Mutating an antibody Fv against an ATPase with chaperone activity

The target is an ATPase with chaperone activity: MYEENQSEIPESFMKLYVKPHQHKPSLPRAELTRRYELCEDLANMLVDTVSTQQFQLGITEDDALEKCWRGLQTQPDLVNGAESFWVVCRLAELLGWPLPESTWA

The starting Fv has a heavy chain (HC) and a light chain (LC), each numbered sequentially: VH: EVQLVQSGAEVKKPGESLKISCKGSGYTFTDYIIGWVRQMPGKGLEWMGMINPGRSIIYYSEKFKVQVTISADKSISTAYLQWSSLKASDTAMYYCARNLTRVSDAYGYWGQGTLVTVSS VL: DIVMTQTPLSLSVTPGQPASISCRSSQSLISIVDPINLHWYLQKPGQSPQLLIYELSKRASGVPDRFSGSGSGTDFTLKISRVEAEDVGVYYCMQTLELRPTFGQGTKVEIK

Folding the sequences together gives this model.
């Protein structure tokens, strides 16, 4: 059986829309898919920019991710807070960097 | 507690060399970026360049890149701004500044300034 | 280089009245990689510059809430809801979108 059809949303993303003590996401599948695809595309679009910034400034990988996360916080119409952290974690994965901890303020 | 203390005022002649300093204290020197800012008498602020002392990465404003050298000595937490041959037009107040946090580009902490006077 | 243009260059204000300073950039300062890259400084007479507002609208430590920053894209505004005598000095905007920050020309604020 193909698992590659349109239900390939990662558990990490699905959990953003599952409230504590619940088992199903709070969004319809079509909307959940659109949000996931937006966030995945956003992470992929940012890879070169974030890695270039990290290299040029000489900052740590974690600081570069935090700067990106802070930038996403200024774009609330694009992504919400939970999505923005997911995007940054996905960026870390794509770059082969350590995953950030959710201690950013 | 974060402090940037700059070297004292200088009176020089055209053609002389000069190295002024900015000593950081109250923080981990290699974790932050130091910028240099010029203010000519009665004029506004001009960004000259910056150094990341932890990585020895230096960027200059186009206007200043052939006129000055920026450097640092990590062992004494000190950044430097240096001229090999001063001109009268280098007469100005020079500030060093540190970014507010490791992830903010705003200059949150400023030195007291070093007045450089270049006259015949 | 990104050019920052401040208006007005000089402002004379009656104590207790509001003041508004504009800063316009030659290109958009929006970046998904960074917070909004616009900051404001105050240089009081005879002093070093001090950070007033960072990342568009965040007040630096110790800055009174009569100061507020706003804007979007290329147009930015610093507002002082009621000017006090201690607010005299020169105000600068600064952009930090690329690796080479630039300052506006400065706006001198005086009390009438």
């Amino acid at each position: 059986m193909y698992e590659e059809n349109q239900s390939e949303i990662p558990e990490s993303f699905m959990k953003l829309y599952v409230k504590p003590h619940q088992h199903k996401p709070s969004l319809p599948r079509a909307e959940l898919t659109r949000r996931y695809e937006l966030c995945e595309d956003l992470a992929n679009m940012l890879v070169d920019t974030v890695s270039t910034q990290q290299f040029q400034l000489g900052i740590t990988e974690d600081d570069a991710l935090e700067k990106c996360w802070r930038g996403l916080q200024t774009q609330p119409d694009l992504v919400n807070g939970a999505e923005s952290f997911w995007v940054v974690c996905r960026l870390a994965e794509l770059l082969g960097w350590p995953l950030p901890e959710s201690t950013w303020a | 507690e974060v402090q940037l203390v700059q070297s004292g005022a200088e009176v020089k002649k055209p053609g002389e060399s000069l190295k002024i300093s900015c000593k950081g204290s109250g923080y981990t020197f290699t974790d932050y970026i130091i910028g240099w800012v010029r203010q000519m008498p009665g004029k506004g602020l001009e960004w000259m360049g910056m150094i990341n002392p932890g990585r020895s990465i230096i960027y200059y404003s186009e206007k200043f890149k052939v006129q000055v050298t920026i450097s640092a000595d990590k062992s004494i937490s000190t950044a430097y701004l240096q001229w090999s041959s001063l001109k009268a037009s280098d007469t100005a107040m020079y500030y060093c500044a540190r970014n507010l946090t490791r992830v903010s580009d705003a200059y949150g902490y400023w030195g007291q300034g070093t007045l450089v006077t270049v006259s015949s | 280089d990104i050019v920052m243009t401040q208006t007005p260059l000089s402002l004379s204000v009656t104590p207790g009245q509001p003041a508004s300073i504009s800063c316009r950039s030659s290109q958009s300062l929006i970046s998904i990689v960074d917070p909004i890259n616009l900051h404001w400084y105050l240089q009081k007479p005879g002093q070093s510059p001090q950070l007033l507002i960072y990342e568009l609208s965040k007040r630096a430590s110790g800055v009174p809430d009569r100061f507020s920053g706003s804007g979007s894209g290329t147009d930015f505004t610093l507002k002082i809801s009621r000017v006090e005598a201690e607010d005299v000095g020169v105000y600068y905007c600064m952009q930090t979108l690329e690796l080479r920050p630039t300052f506006g020309q400065g706006t001198k604020v005086e009390i009438k």

None of these binders has been made or tested; all structures and binding effects are predictions.

The first mutant carries LC D34Q, and its predicted affinity rises. The aspartate hydrogen-bonds to target Q53 and forms a salt bridge with target K67. Glutamine gives up both and simply rests against that lysine, while LC I32 loses contact with target L42. These contacts do not explain the gain, though a neutral amide may cost less to shield from water than a charge. This mutant becomes the working design.

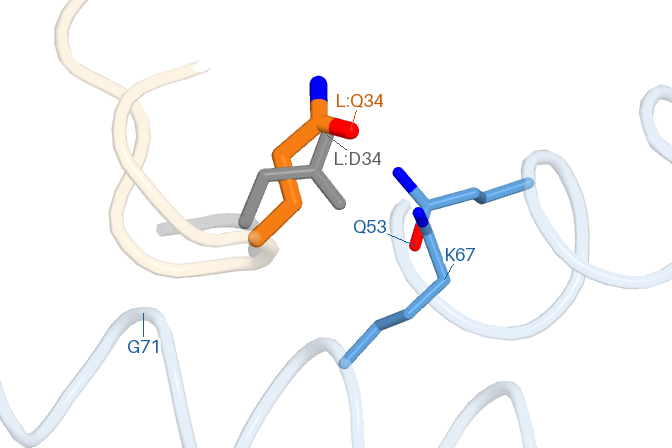
LC D34Q beside target Q53, K67 and G71, with the old side chain gray, the new one orange and target residues blue. The close-ups each come from a single predicted structure, whose polar contacts are dashed; the description keeps to bonds found in a majority of the models.

For HC I33D with LC I32D, the computed verdict is strongly detrimental. In the working design, HC I33 grazes target L57, and LC I32 lies against target L46 and Q75. The mutant cannot be placed reliably on the target. Carboxylates probably make poor neighbors for these leucines, but either mutation could be responsible.

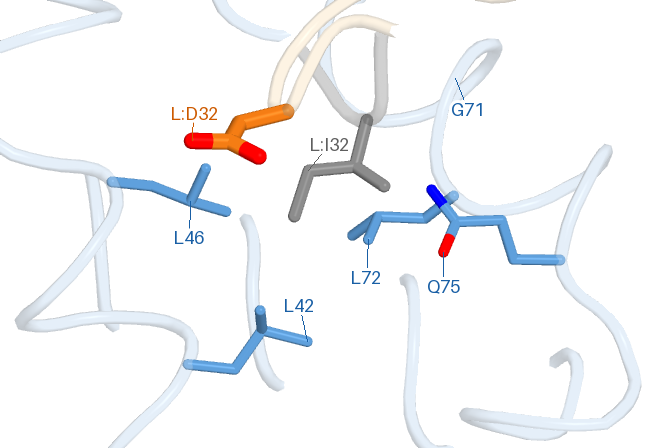
LC I32D among target L42, L46, L72 and Q75.

Following LC S31H, predicted affinity stays near that of the working design. The serine has no stable partner, and histidine only brushes target T49 and Q75. Nearby, LC V33 trades target T49 for C68, while LC I32 and LC Q34 lose their packing against target L46 and K67, respectively. The loop seems to rearrange without benefit, and the serine stays.

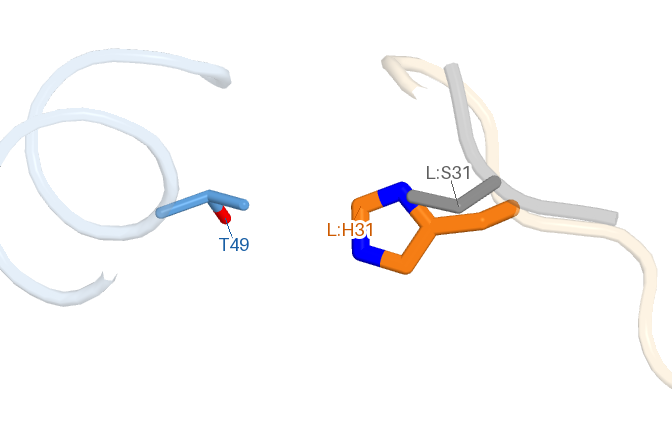
LC S31H near target T49.

If HC Y59L and HC V103F are introduced, the prediction is severe impairment. HC Y59 hydrogen-bonds to the backbone of target Q56, while HC V103 fits against target D63, E66 and R70 and makes a backbone hydrogen bond to target K67. No dependable binding mode emerges for the mutant. Leucine lacks the tyrosine hydroxyl and phenylalanine may crowd the helix, although this pair cannot separate those effects.

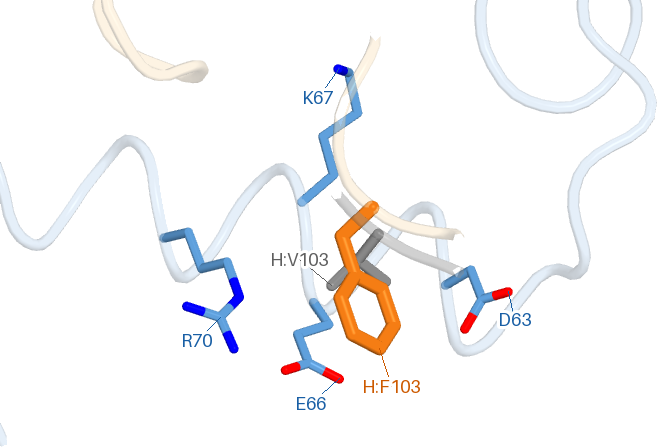
HC V103F beside target D63, E66, K67 and R70.

HC R102Y with LC V33Y is expected to leave the antibody binding far less tightly. HC R102 forms a salt bridge with target D63, and LC V33 nestles against target T49 and V50. The mutant's position is too uncertain to read contacts from. Lost charge at the first site or excess bulk at the second could account for the drop.

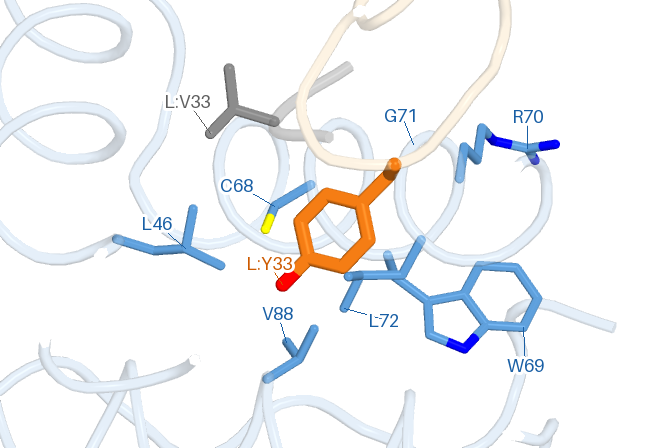
LC V33Y, overlaid on the working design's pose, near target L46, C68, G71 and L72.

When HC N52L and HC R55M modify the binder, its modelled affinity falls sharply. HC N52 hydrogen-bonds to the backbone of target L57 and G58, where a helix gives way to a loop, and HC R55 leans on that glycine. The mutant has no convincing docked structure. Exposed backbone suits a polar partner, which a leucine side chain cannot be, though the methionine may also contribute.

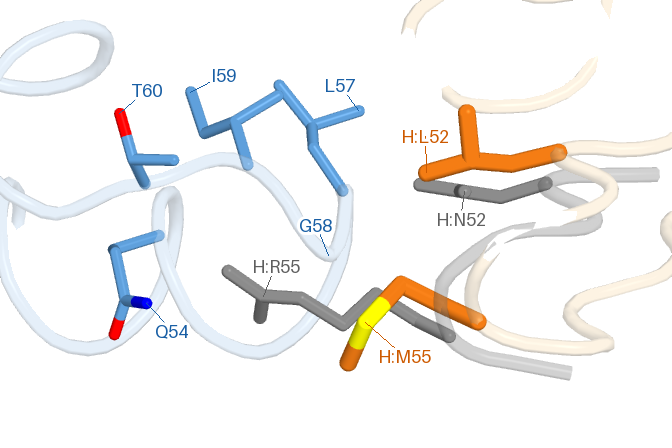
HC N52L and HC R55M around target L57, G58 and I59.

The LC Q34L mutant is predicted to be detrimental. Where glutamine lies along target K67, leucine makes only glancing contact with target Q53 and G71. A flexible side chain with a polar tip seems to suit this spot better than a branched hydrocarbon. The working design still carries LC D34Q alone.

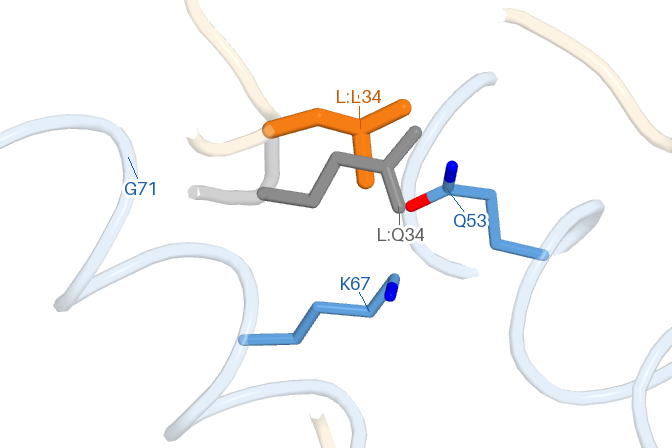
LC Q34L beside target Q53, K67 and G71.

After LC I32L and LC V33A, computed affinity increases over the working design. LC L32 keeps the contact with target Q75 and exchanges target L46 for L78. LC A33 retains target T49, lets go of target V50 and forms a backbone-to-backbone hydrogen bond with target C68. Elsewhere, HC V103 loses its hydrogen bond to target K67, and LC L99 parts from target Q56. The smaller alanine may let the loop settle closer, but neither mutation can be credited alone. Both are carried forward.

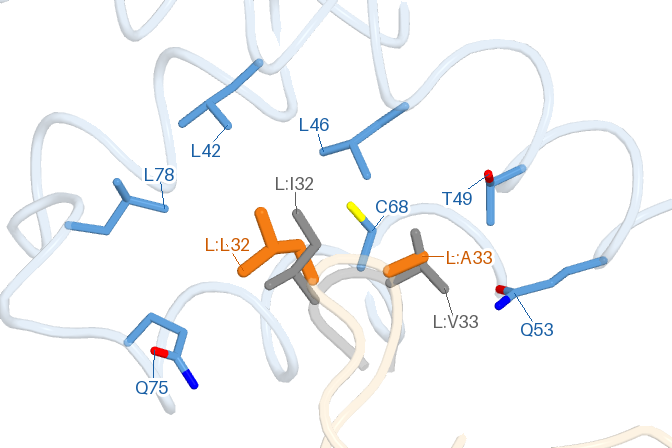
LC I32L and LC V33A among target L46, T49, C68, Q75 and L78.

If HC R55K and LC N37A are added, the predicted verdict is improvement. Lysine still sits against target G58 but lacks the arginine's hydrogen bond to its backbone. LC position 37 has no lasting target contact before or after. LC L99 regains target Q56. Target R70 loses its packing with HC V103 and its salt bridge with LC E55, but also escapes the like charge of LC K58. That relief might help, yet the contacts give no clear explanation. Both mutations join the working design.

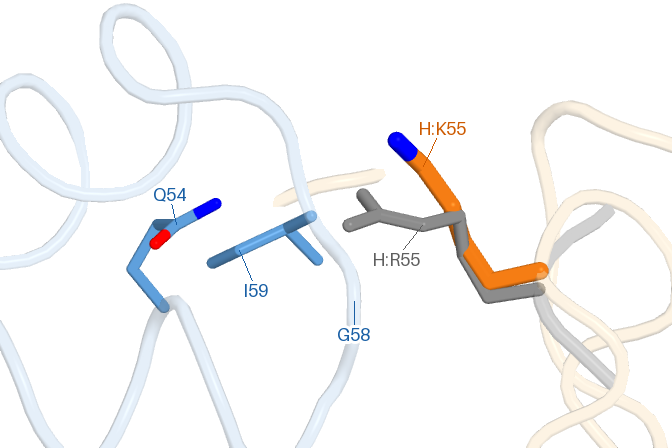
HC R55K beside target Q54, G58 and I59.

HC R102Y with LC L99K is predicted to leave binding much weaker. Tyrosine still touches target D63 but cannot form the salt bridge, while lysine meets target Q56 as leucine does. Among other shifts, HC N52 loses its hydrogen bond to target L57. Both mutants containing HC R102Y fare badly, suggesting that the charge pair matters, although neither isolates it.

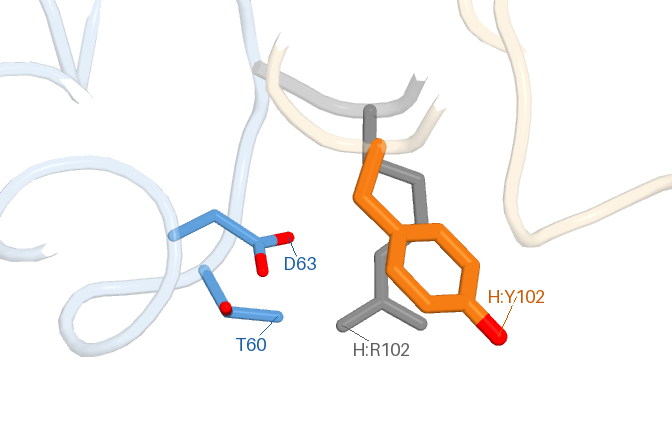
HC R102Y beside target T60 and D63.

With HC V103M as the only change, predicted affinity falls steeply. Methionine contacts target D63, E66 and K67 just as valine does. The mutant even gains a backbone hydrogen bond to that lysine and a contact between LC L99 and target L57, so the contacts do not account for the loss. Together with the earlier phenylalanine mutant, this suggests that the site needs a compact side chain, and valine stays.

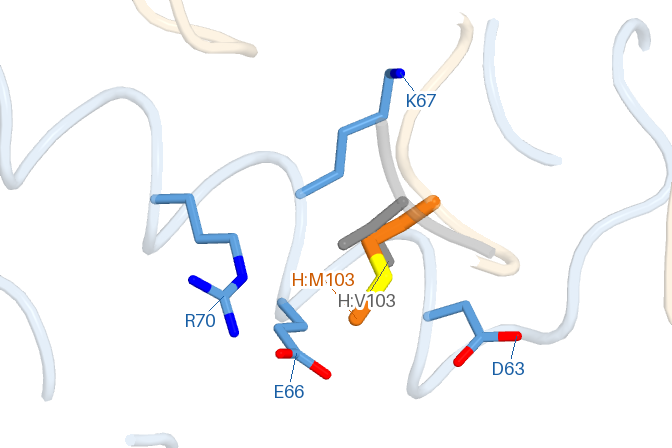
HC V103M against target D63, E66, K67 and R70.

For HC Y59S with LC L99T, the computed effect is inconsequential. Serine loses the tyrosine's hydrogen bond to target Q56 and scarcely reaches that residue, while threonine keeps the leucine's contact there and adds target L57. Either the tyrosine is dispensable or the two mutations offset each other. Neither is kept.

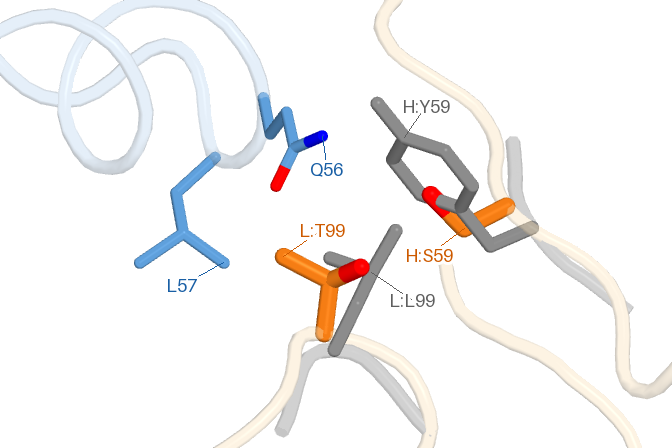
HC Y59S and LC L99T around target Q56 and L57.

Modelled affinity following LC Q34K is maintained. Lysine lies against target K67 as glutamine does, and the backbone of LC A33 gains a hydrogen bond to target Q53. Since even a like charge is tolerated, while aspartate and leucine both trail glutamine, length and a polar end probably matter more here than charge pairing. The working design keeps glutamine.

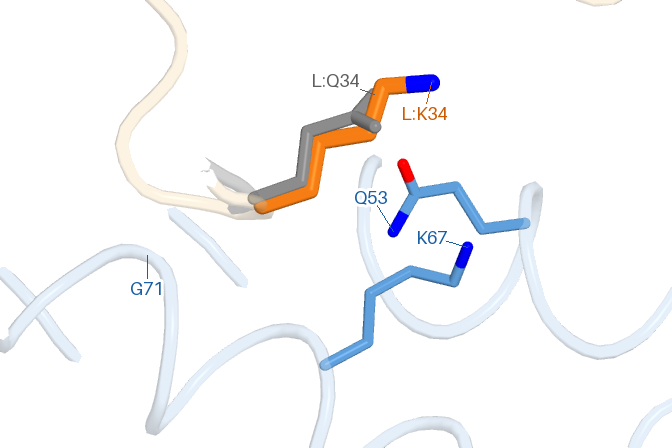
LC Q34K beside target Q53, K67 and G71.

If LC L32R is introduced, the prediction is essentially no change. Leucine's packing against target Q75 and L78 gives way to light touches on target L42, M45, L46, C68, L72 and Q75, and the backbone of LC S31 gains a hydrogen bond to target Q75. Arginine's long hydrocarbon stem may stand in for leucine, which the short aspartate tried earlier could hardly do. Leucine is retained.

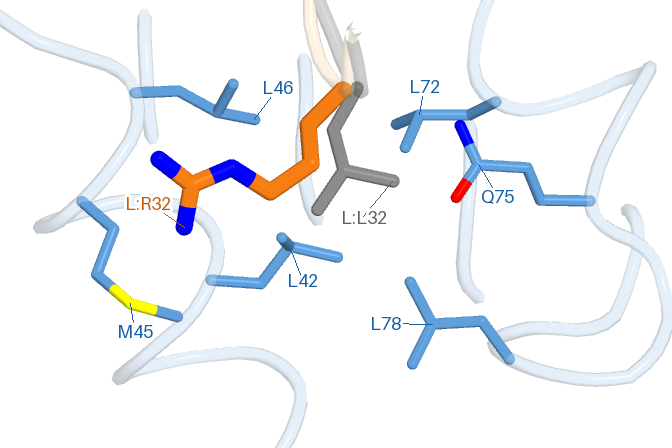
LC L32R among target L42, M45, L46, L72, Q75 and L78.

HC I33E with HC N52D is expected to loosen binding greatly. Isoleucine's contact with target L57 disappears, as do asparagine's hydrogen bonds to the backbone of target L57 and G58, and neither acid finds a stable partner. HC Y59 and LC L32 also lose some packing. Aspartate cannot donate hydrogen bonds as asparagine does, and glutamate is ill matched to a leucine, so either could be the cause. Both are discarded.

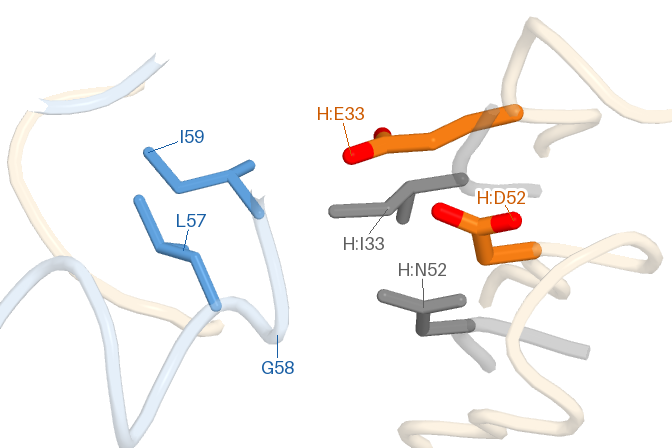
HC I33E and HC N52D near target L57, G58 and I59.

When the binder takes on HC D105N and LC P35N, its predicted affinity drops markedly. HC N105 lacks the aspartate's salt bridge to target K67 and only skims that residue and target L57. LC N35 keeps the proline's contact with target R70 but loses target G71. The missing charge, a more flexible loop or both may be to blame, and the working design stays as it is.

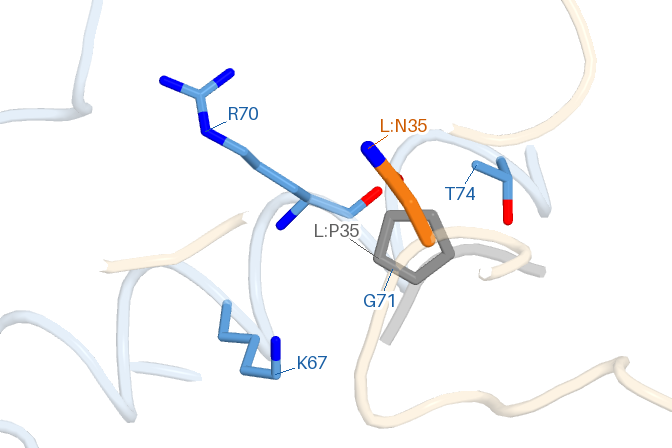
LC P35N beside target K67, R70, G71 and T74.

The best design of the series combines HC R55K with LC I32L, V33A, D34Q and N37A, and is predicted to bind far better than the start: VH: EVQLVQSGAEVKKPGESLKISCKGSGYTFTDYIIGWVRQMPGKGLEWMGMINPGKSIIYYSEKFKVQVTISADKSISTAYLQWSSLKASDTAMYYCARNLTRVSDAYGYWGQGTLVTVSS VL: DIVMTQTPLSLSVTPGQPASISCRSSQSLISLAQPIALHWYLQKPGQSPQLLIYELSKRASGVPDRFSGSGSGTDFTLKISRVEAEDVGVYYCMQTLELRPTFGQGTKVEIK

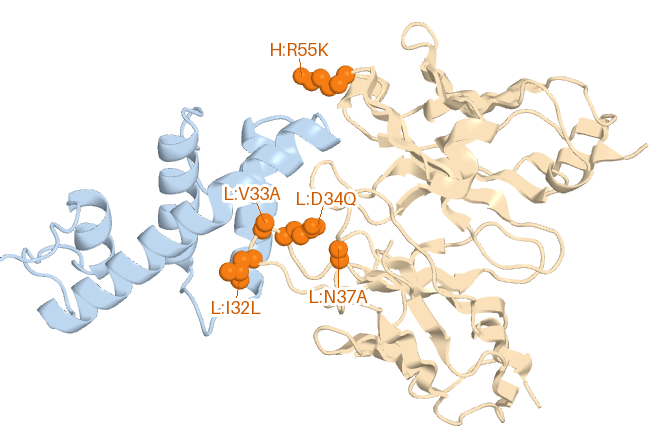
The final complex, with the target pale blue, the binder pale orange and side chains that differ from the start as orange spheres.

Against this target, the predictions favor a heavy chain that meets one helix with complementary charges, HC R102 for target D63 and HC D105 for target K67, and a compact valine at HC 103. Around target L57 and G58, they favor a hydrophobic HC I33, a hydrogen-bond donor at HC 52 and a lysine at HC 55. Apart from the valine, these preferences rest on paired mutations.

In the light chain, they favor leucine or arginine at LC 32, a small residue at LC 33, a long polar one at LC 34 and the retained proline at LC 35, with more apparent latitude at LC 31, LC 99 and HC 59. They argue against bulk at HC 103 or LC 33, acids at HC 33, HC 52, LC 32 or LC 34, leucine at LC 34, and giving up either heavy-chain salt bridge.